# Nanobody changes against ribosomal protein uL10

The target is the large ribosomal subunit protein uL10 from Chloroflexota. The site is a patch of helices, strands and loops where hydrophobic side chains lie among polar and charged ones.

Target sequence, possibly one domain of the protein: MPITRAKKEALVADLTERSQRAQAIIFTEYRGLTVAEMTDFRRQLREKAPGSVYMVAKNTLLRLALSQAGLPVPEELLTGPTAVLFAEEDPAAAAKTLLAFAKDHELLKVKGGIVTGQIVDEAGIEALSKLPSREELLATLIATIQAPAQKLVMLLQAPQRDLILTLKAYAEQGAE

Starting nanobody (VHH): EVQLVESGGGLVQAGGSLRLSCVASGINSLLLLMAWYRQPPGNERDWVATIYFRTIFYADSVKGRFTVSRDNAKNTLYLQMNSLEPEDTATYYCWDILEKIWGQGTLVTVSS

The predicted pose of the binder on its target:
């Protein structure tokens, strides 16, 4: 449906700002989802991935907003009715929540996205969902930074190395 | 499959600077969760820094002296090392946490 020029400009400005803040932008086809299902998904995002926003947007406005934000425009992903997930603070948690919801709601299709400025397909969104959440990573880093004496204890007590392996396994597990 | 190649190491006097590069190649290199490690001669690998999306975490021993950056257009992770000290002498490695692969390393030697 056509919209007024003033409303179009406001929508593009909002999408541009969200696109600039987001660490991941995930495009979905939402056709067939009910309002109740959309509301439930948004509730899950508020609980599991705070700072994430899921909204329906016209592809022509998304193209303008992505271009104005200095991001690549993924023409192949911007076909058909589009709902977009903007993940500002915890893109791994947002992707996990989205994929879990899509598994239970076959009409929602994940098309791909933009992650740290790069266009990715659905496989890239799956890879994103496997990363540790921001909270998990920060907790592991804080424990490692604050534990010089614990580093000596860990060298002597191998079972406690599993907690340190959260960060070091993302860095060292290939060495085994 | 992703491959990582470090470069930029060499001999430098204390107080000097070097910039290391880690070039990734492969189909799905996103550089989303990457780390720099270093292995001093005769010692284990020590954590230097981790990049998680746009956030960068540093070990206390390098904070303020080292800076990590990423250029996704070139699939390259950088480590800018300033105010180098002899204790920074090590082979430096990049690590792709998601793909679970190491680079082959680049040697940095800091003379006093």
């Amino acid at each position: 449906m056509p919209i007024t020029r003033a409303k179009k400009e406001a929508l593009v400005a909002d999408l541009t700002e969200r696109s600039q803040r987001a660490q991941a932008i995930i495009f979905t086809e939402y056709r067939g989802l009910t309002v109740a299902e959309m509301t439930d998904f948004r509730r899950q995002l508020r609980e599991k991935a705070p700072g994430s926003v899921y909204m329906v947007a016209k592809n022509t406005l998304l193209r303008l907003a992505l271009s104005q934000a200095g991001l690549p425009v993924p023409e192949e992903l911007l076909t058909g009715p589009t709902a977009v997930l903007f993940a500002e603070e915890d893109p791994a948690a947002a992707a996990k929540t989205l994929l879990a919801f899509a598994k239970d709601h076959e009409l929602l299709k994940v098309k791909g996205g933009i992650v740290t400025g790069q266009i990715v397909d659905e496989a890239g969104i799956e890879a994103l969902s496997k990363l540790p959440s921001r909270e998990e990573l920060l907790a592991t880093l804080i424990a490692t930074i604050q534990a010089p004496a614990q580093k000596l204890v860990m060298l002597l007590q191998a079972p406690q190395r599993d907690l340190i392996l959260t960060l070091k396994a993302y860095a060292e597990q290939g060495a085994e | 499959e992703v491959q990582l190649v470090e470069s930029g190491g060499g001999l430098v006097q204390a107080g000097g600077s070097l910039r290391l590069s880690c070039v990734a190649s492969g189909i799905n290199s996103l550089l989303l969760l990457m780390a720099w490690y270093r292995q001093p001669p005769g010692n284990e690998r020590d954590w230097v820094a981790t990049i998680y999306f746009r956030t960068i975490f540093y070990a206390d021993s390098v904070k303020g002296r080292f800076t990590v950056s990423r250029d996704n257009a070139k699939n390259t992770l950088y480590l800018q090392m300033n105010s180098l000290e002899p204790e920074d002498t090590a082979t430096y490695y990049c690590w792709d946490i998601l793909e679970k692969i190491w680079g082959q390393g680049t040697l940095v030697t800091v003379s006093s």

Residues are numbered sequentially along each chain, not by an antibody scheme. The site covers target Q20 to Q23, P91, much of V115 to L141, and K151. All structures and outcomes here are model predictions, untested by experiment. Each mutant is made from, and compared with, the best design so far, called the template.

## T55→E

The CDR2 change T55→E scores far above the starting design and becomes the template. Threonine has no steady target contact, whereas glutamate lies against target R134 and forms a salt bridge with it. That charge pairing probably explains the gain.

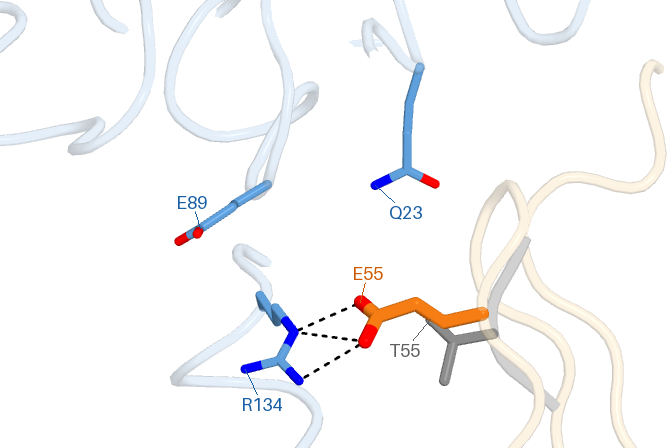
T55→E with target Q23, E89 and R134, showing the old side chain in gray, the new in orange and target residues in blue. The close-ups each come from a single predicted structure, whose polar contacts are dashed; a bond that most other predictions lack is treated as absent in the text.

## L32→F and I97→E

Together, L32→F in CDR1 and I97→E in CDR3 score above the template, and both are kept. F32 retains leucine's contacts with target V115 and L131 but leaves T116. E97 reaches target L131, where isoleucine had no lasting contact. A ring plausibly suits this hydrophobic patch, but the pose also shifts, and neither change can be credited alone.

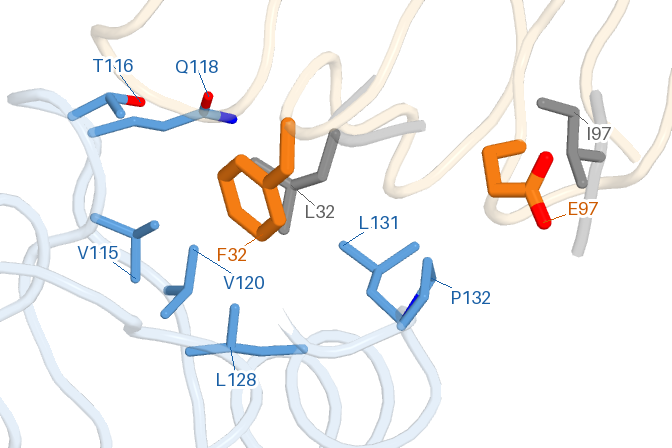
L32→F and I97→E with target V115, T116, L128 and L131.

## Y52→M

Y52→M in CDR2 scores far below the template. Methionine still touches target R134 and L137, but loses tyrosine's hydrogen bonds to target D90 and the backbone of P132 and R134, and the pose moves. A flexible chain seems a poor substitute for the rigid ring and its hydroxyl.

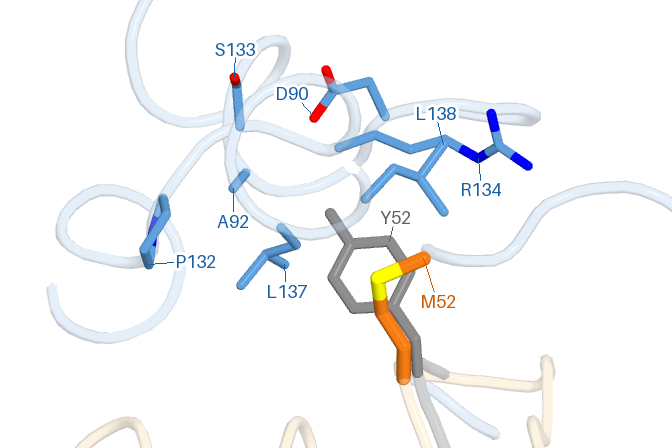
Y52→M with target D90, P132, R134 and L137.

## F53→T and W95→S

With F53→T in CDR2 and W95→S in CDR3, the mutant scores below the template. F53 sits among target Q23, P91, V115, T116 and L128, while threonine only touches P91 and hydrogen-bonds to Q23. Lost hydrophobic contact is a likely cost. Neither residue at binder position 95 steadily contacts the target, though that change could affect the nanobody's fold.

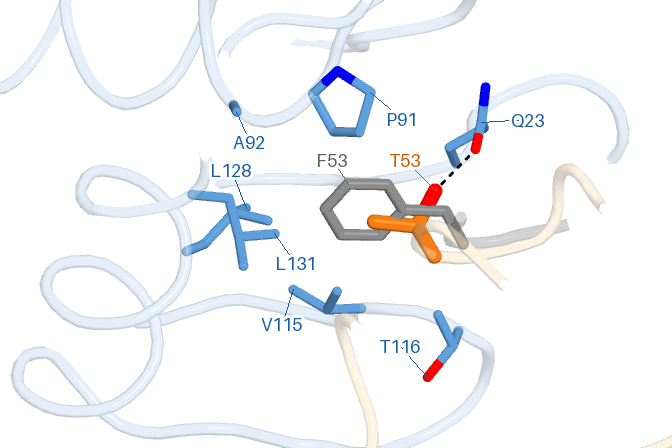
F53→T with target Q23, P91, V115, T116 and L128.

## L30→V, F53→L and E99→K

The combination of L30→V, F53→L and E99→K, one in each CDR, scores above the template and replaces it. L53 keeps target P91 and T116, trading Q23, V115 and L128 for L131. Binder position 30 still only grazes the target, and 99 still has no steady contact. Elsewhere, the backbone of binder S29 gains a hydrogen bond to target Q118, while binder Y52 loses its bonds to target D90 and R134. These mixed contacts do not show which change helps.

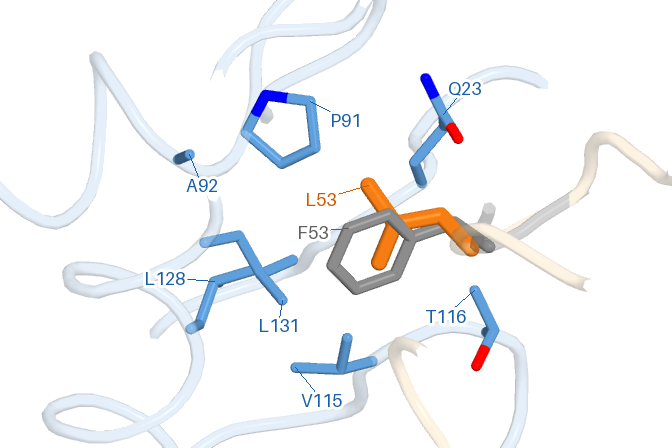
F53→L with target Q23, P91, T116 and L131.

## L31→F, E55→K and L98→I

A mutant carrying L31→F in CDR1, E55→K in CDR2 and L98→I in CDR3 scores far below the template. Lysine replaces the salt bridge with a positive charge beside target R134, so repulsion is a likely cause. In addition, I98 keeps target L131 but loses A127 and K130, and the pose shifts. Binder position 31 merely brushes target Q118 either way.

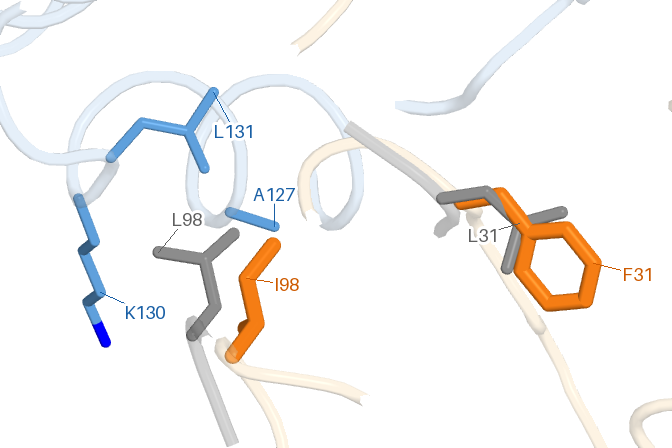
L98→I and L31→F with target A127, K130 and L131.

## L31→S

On its own, L31→S scores below the template. Leucine only skims target Q118 and serine has no steady contact, which hardly explains the result. The effect may be indirect, since binder S29 loses its bond to target Q118 and binder L98 leaves target K130.

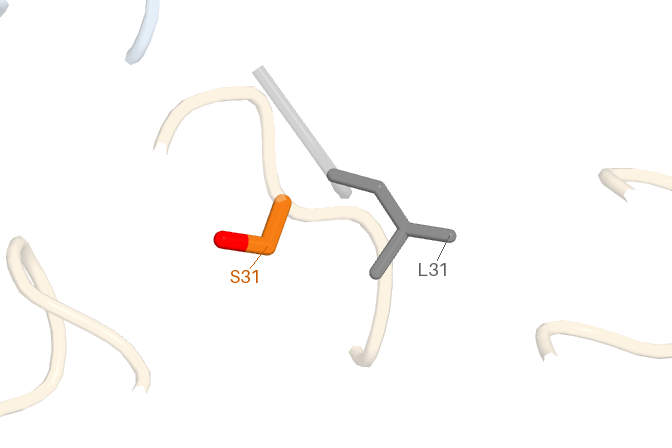
L31→S, with no target residue near enough to draw.

## N28→R, Y52→T and L98→G

N28→R, Y52→T and L98→G together score far below the template. The mutant cannot be placed reliably on the target, so its contacts are unknown. In the template, CDR1 residue N28 is peripheral, while Y52 and L98 both touch target L131 and its neighbors. Shrinking both plausibly removes too much interface.

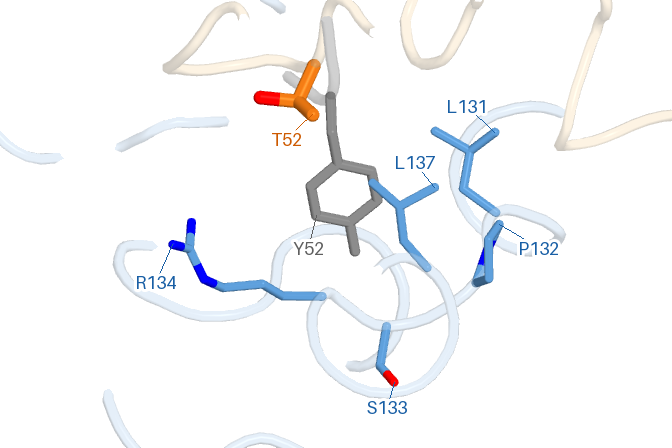
Y52→T with target L131, P132, R134 and L137.

## L31→I, L33→Y and Y52→D

Combining the CDR1 changes L31→I and L33→Y with Y52→D gives a mutant that scores far below the template. I31 loses a marginal contact, and Y33 meets the same target residues as leucine: L131, P132 and L137. D52 keeps only target L137, giving up L131, R134 and the hydrogen bond to P132. A short, charged side chain on this largely hydrophobic surface is the likeliest problem, though it is not isolated.

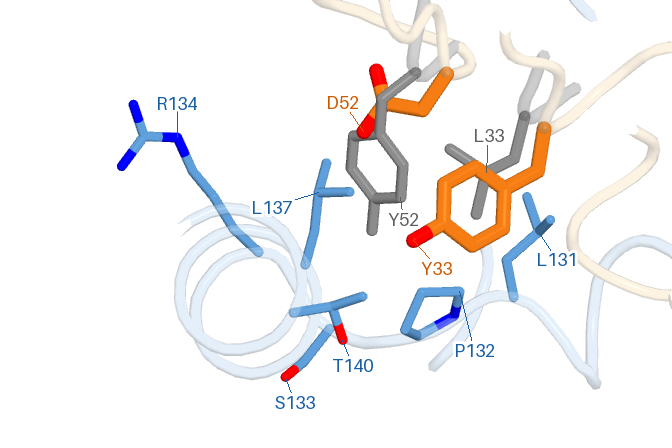
L33→Y and Y52→D with target L131, P132, R134 and L137.

## V30→Y and Y52→F

V30→Y with Y52→F scores about level with the template, which stays. Unlike valine, Y30 rests firmly against target V120, A123, G124 and A127, hydrogen-bonding to D121 and the G124 backbone. F52 loses the bond to target P132 but still touches it, along with L131, R134 and L137. The ring may matter more than the hydroxyl at 52, or the two changes may offset each other.

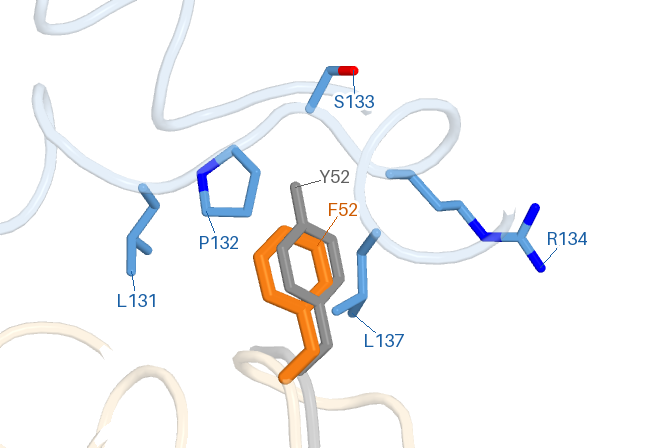
Y52→F with target L131, P132, R134 and L137.

## F32→Y

F32→Y scores much the same as the template and is not kept. Both rings contact target V115, A127, L128 and L131. Tyrosine adds a hydrogen bond to the backbone of target G124, perhaps offset by the loss of the bond between binder S29 and target Q118.

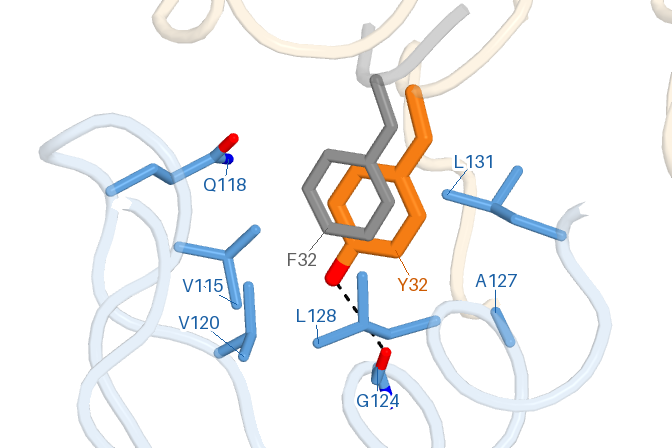
F32→Y with target V115, G124, A127, L128 and L131.

## L53→I and L98→I

The pair L53→I and L98→I scores below the template. I53 adds target Q23 and L128 to leucine's contacts, while I98 loses target A127 and K130. The pose shifts, and the salt bridge from binder framework residue E44 to target K151 breaks. Isoleucine branches closer to the backbone than leucine and may fit less well at either position.

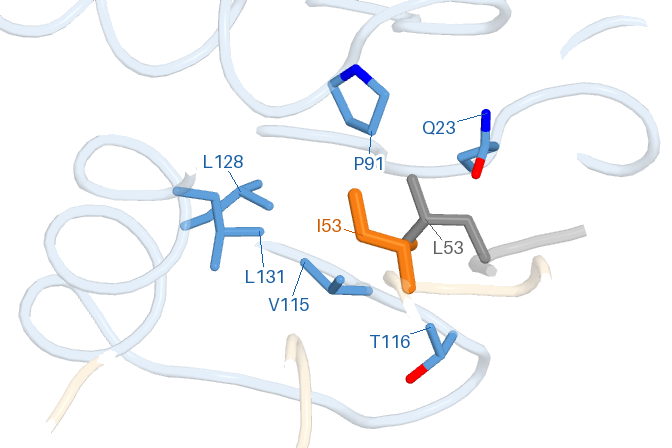
L53→I with target Q23, P91, T116, L128 and L131.

## S29→A, L33→V and L98→M

With S29→A, L33→V and L98→M, the design scores far below the template. A29 loses the backbone hydrogen bond to target Q118. The shorter V33 reaches target L131 but no longer P132 or L137, and M98 drops target K130. Each change thins the interface, so any of them may contribute.

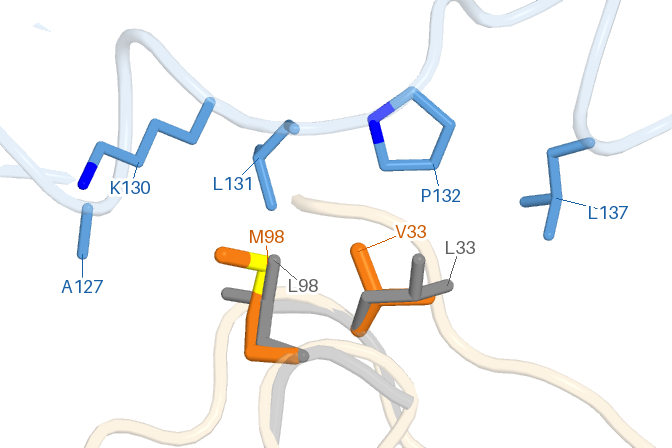
L98→M and L33→V with target A127, K130, L131, P132 and L137.

## L53→T

The single change L53→T scores far below the template. Leucine's contacts with target P91, T116 and L131 give way to a hydrogen bond with Q23. As the earlier F53→T mutant suggests, that polar bond apparently cannot replace hydrophobic bulk here.

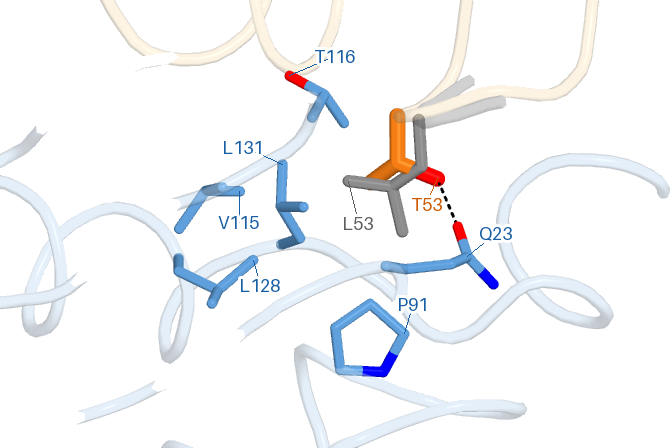
L53→T with target Q23, P91, T116 and L131.

## F32→W and T50→R

F32→W, paired with T50→R in CDR2, scores below the template. W32 adds target V120 and G124, and R50 lies along target L137 and L141, which threonine scarcely reaches. However, binder L33 loses target L137, and binder S29 and E44 lose their polar links. The larger side chains may crowd their neighbors, or arginine's charge may be ill suited beside leucines.

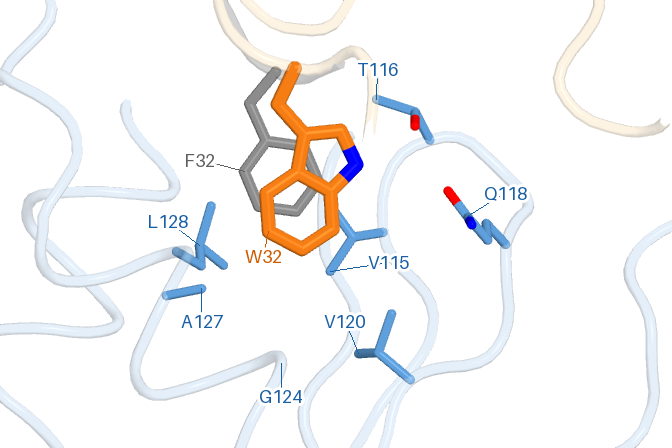
F32→W with target V115, V120, G124, A127 and L128.

## Y52→D and R54→G

The CDR2 changes Y52→D and R54→G score far below the template, and no dependable pose emerges. In the template, R54 leans on target Q23 and hydrogen-bonds to the backbone of Q20, R21 and A22. Removing it along with the Y52 ring probably leaves the loop poorly anchored.

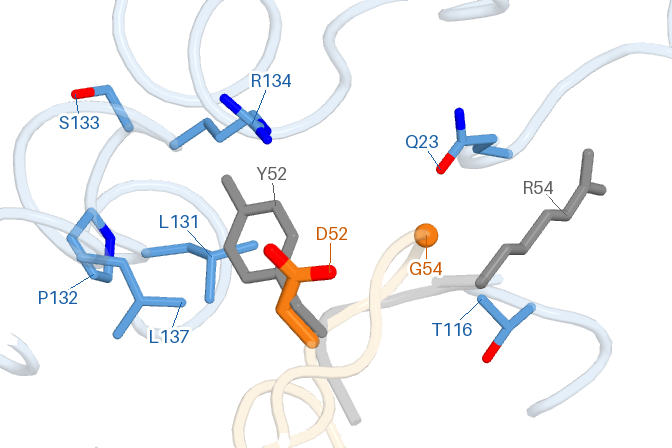
Y52→D and R54→G with target Q23, P132, R134 and L137.

## Final design: L30→V, L32→F, F53→L, T55→E, I97→E and E99→K

The best design overall is the template formed by adding L30→V, F53→L and E99→K to the changes kept before them. It scores far above the start, and its interface is predicted with confidence.

Final sequence: EVQLVESGGGLVQAGGSLRLSCVASGINSVLFLMAWYRQPPGNERDWVATIYLREIFYADSVKGRFTVSRDNAKNTLYLQMNSLEPEDTATYYCWDELKKIWGQGTLVTVSS

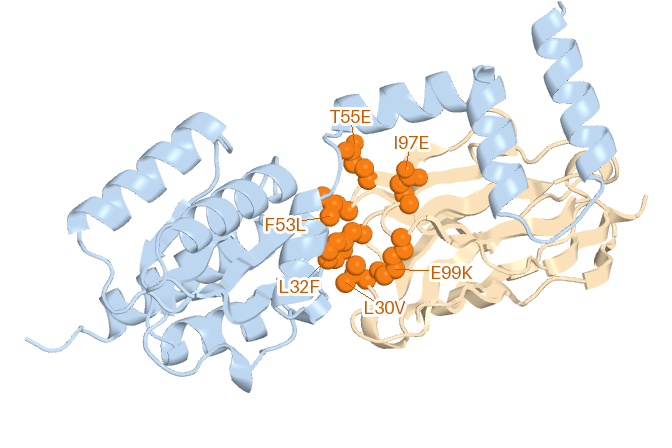
The final complex, with the target pale blue, the binder pale orange and side chains that differ from the start as orange spheres.

## What this target wants

The predictions favor hydrophobic cover around target L131, supplied by binder F32, L33, Y52, L53 and L98, with W47 and F57 extending it to target L137, L138 and L141. The clearest preferences are in CDR2: an aromatic ring at 52, a sizeable nonpolar side chain such as leucine at 53, and glutamate at 55 opposite target R134. Phenylalanine and tyrosine serve about equally at binder position 32, and leucine is preferred to serine at 31. Binder L33, R54 and L98 also look worth keeping, although they are only changed in combinations.

The predictions disfavor non-aromatic residues at 52, threonine at 53 and, with less certainty, a positive charge at 55. Added contacts or hydrogen bonds do not by themselves improve predicted binding, especially when existing ones are lost.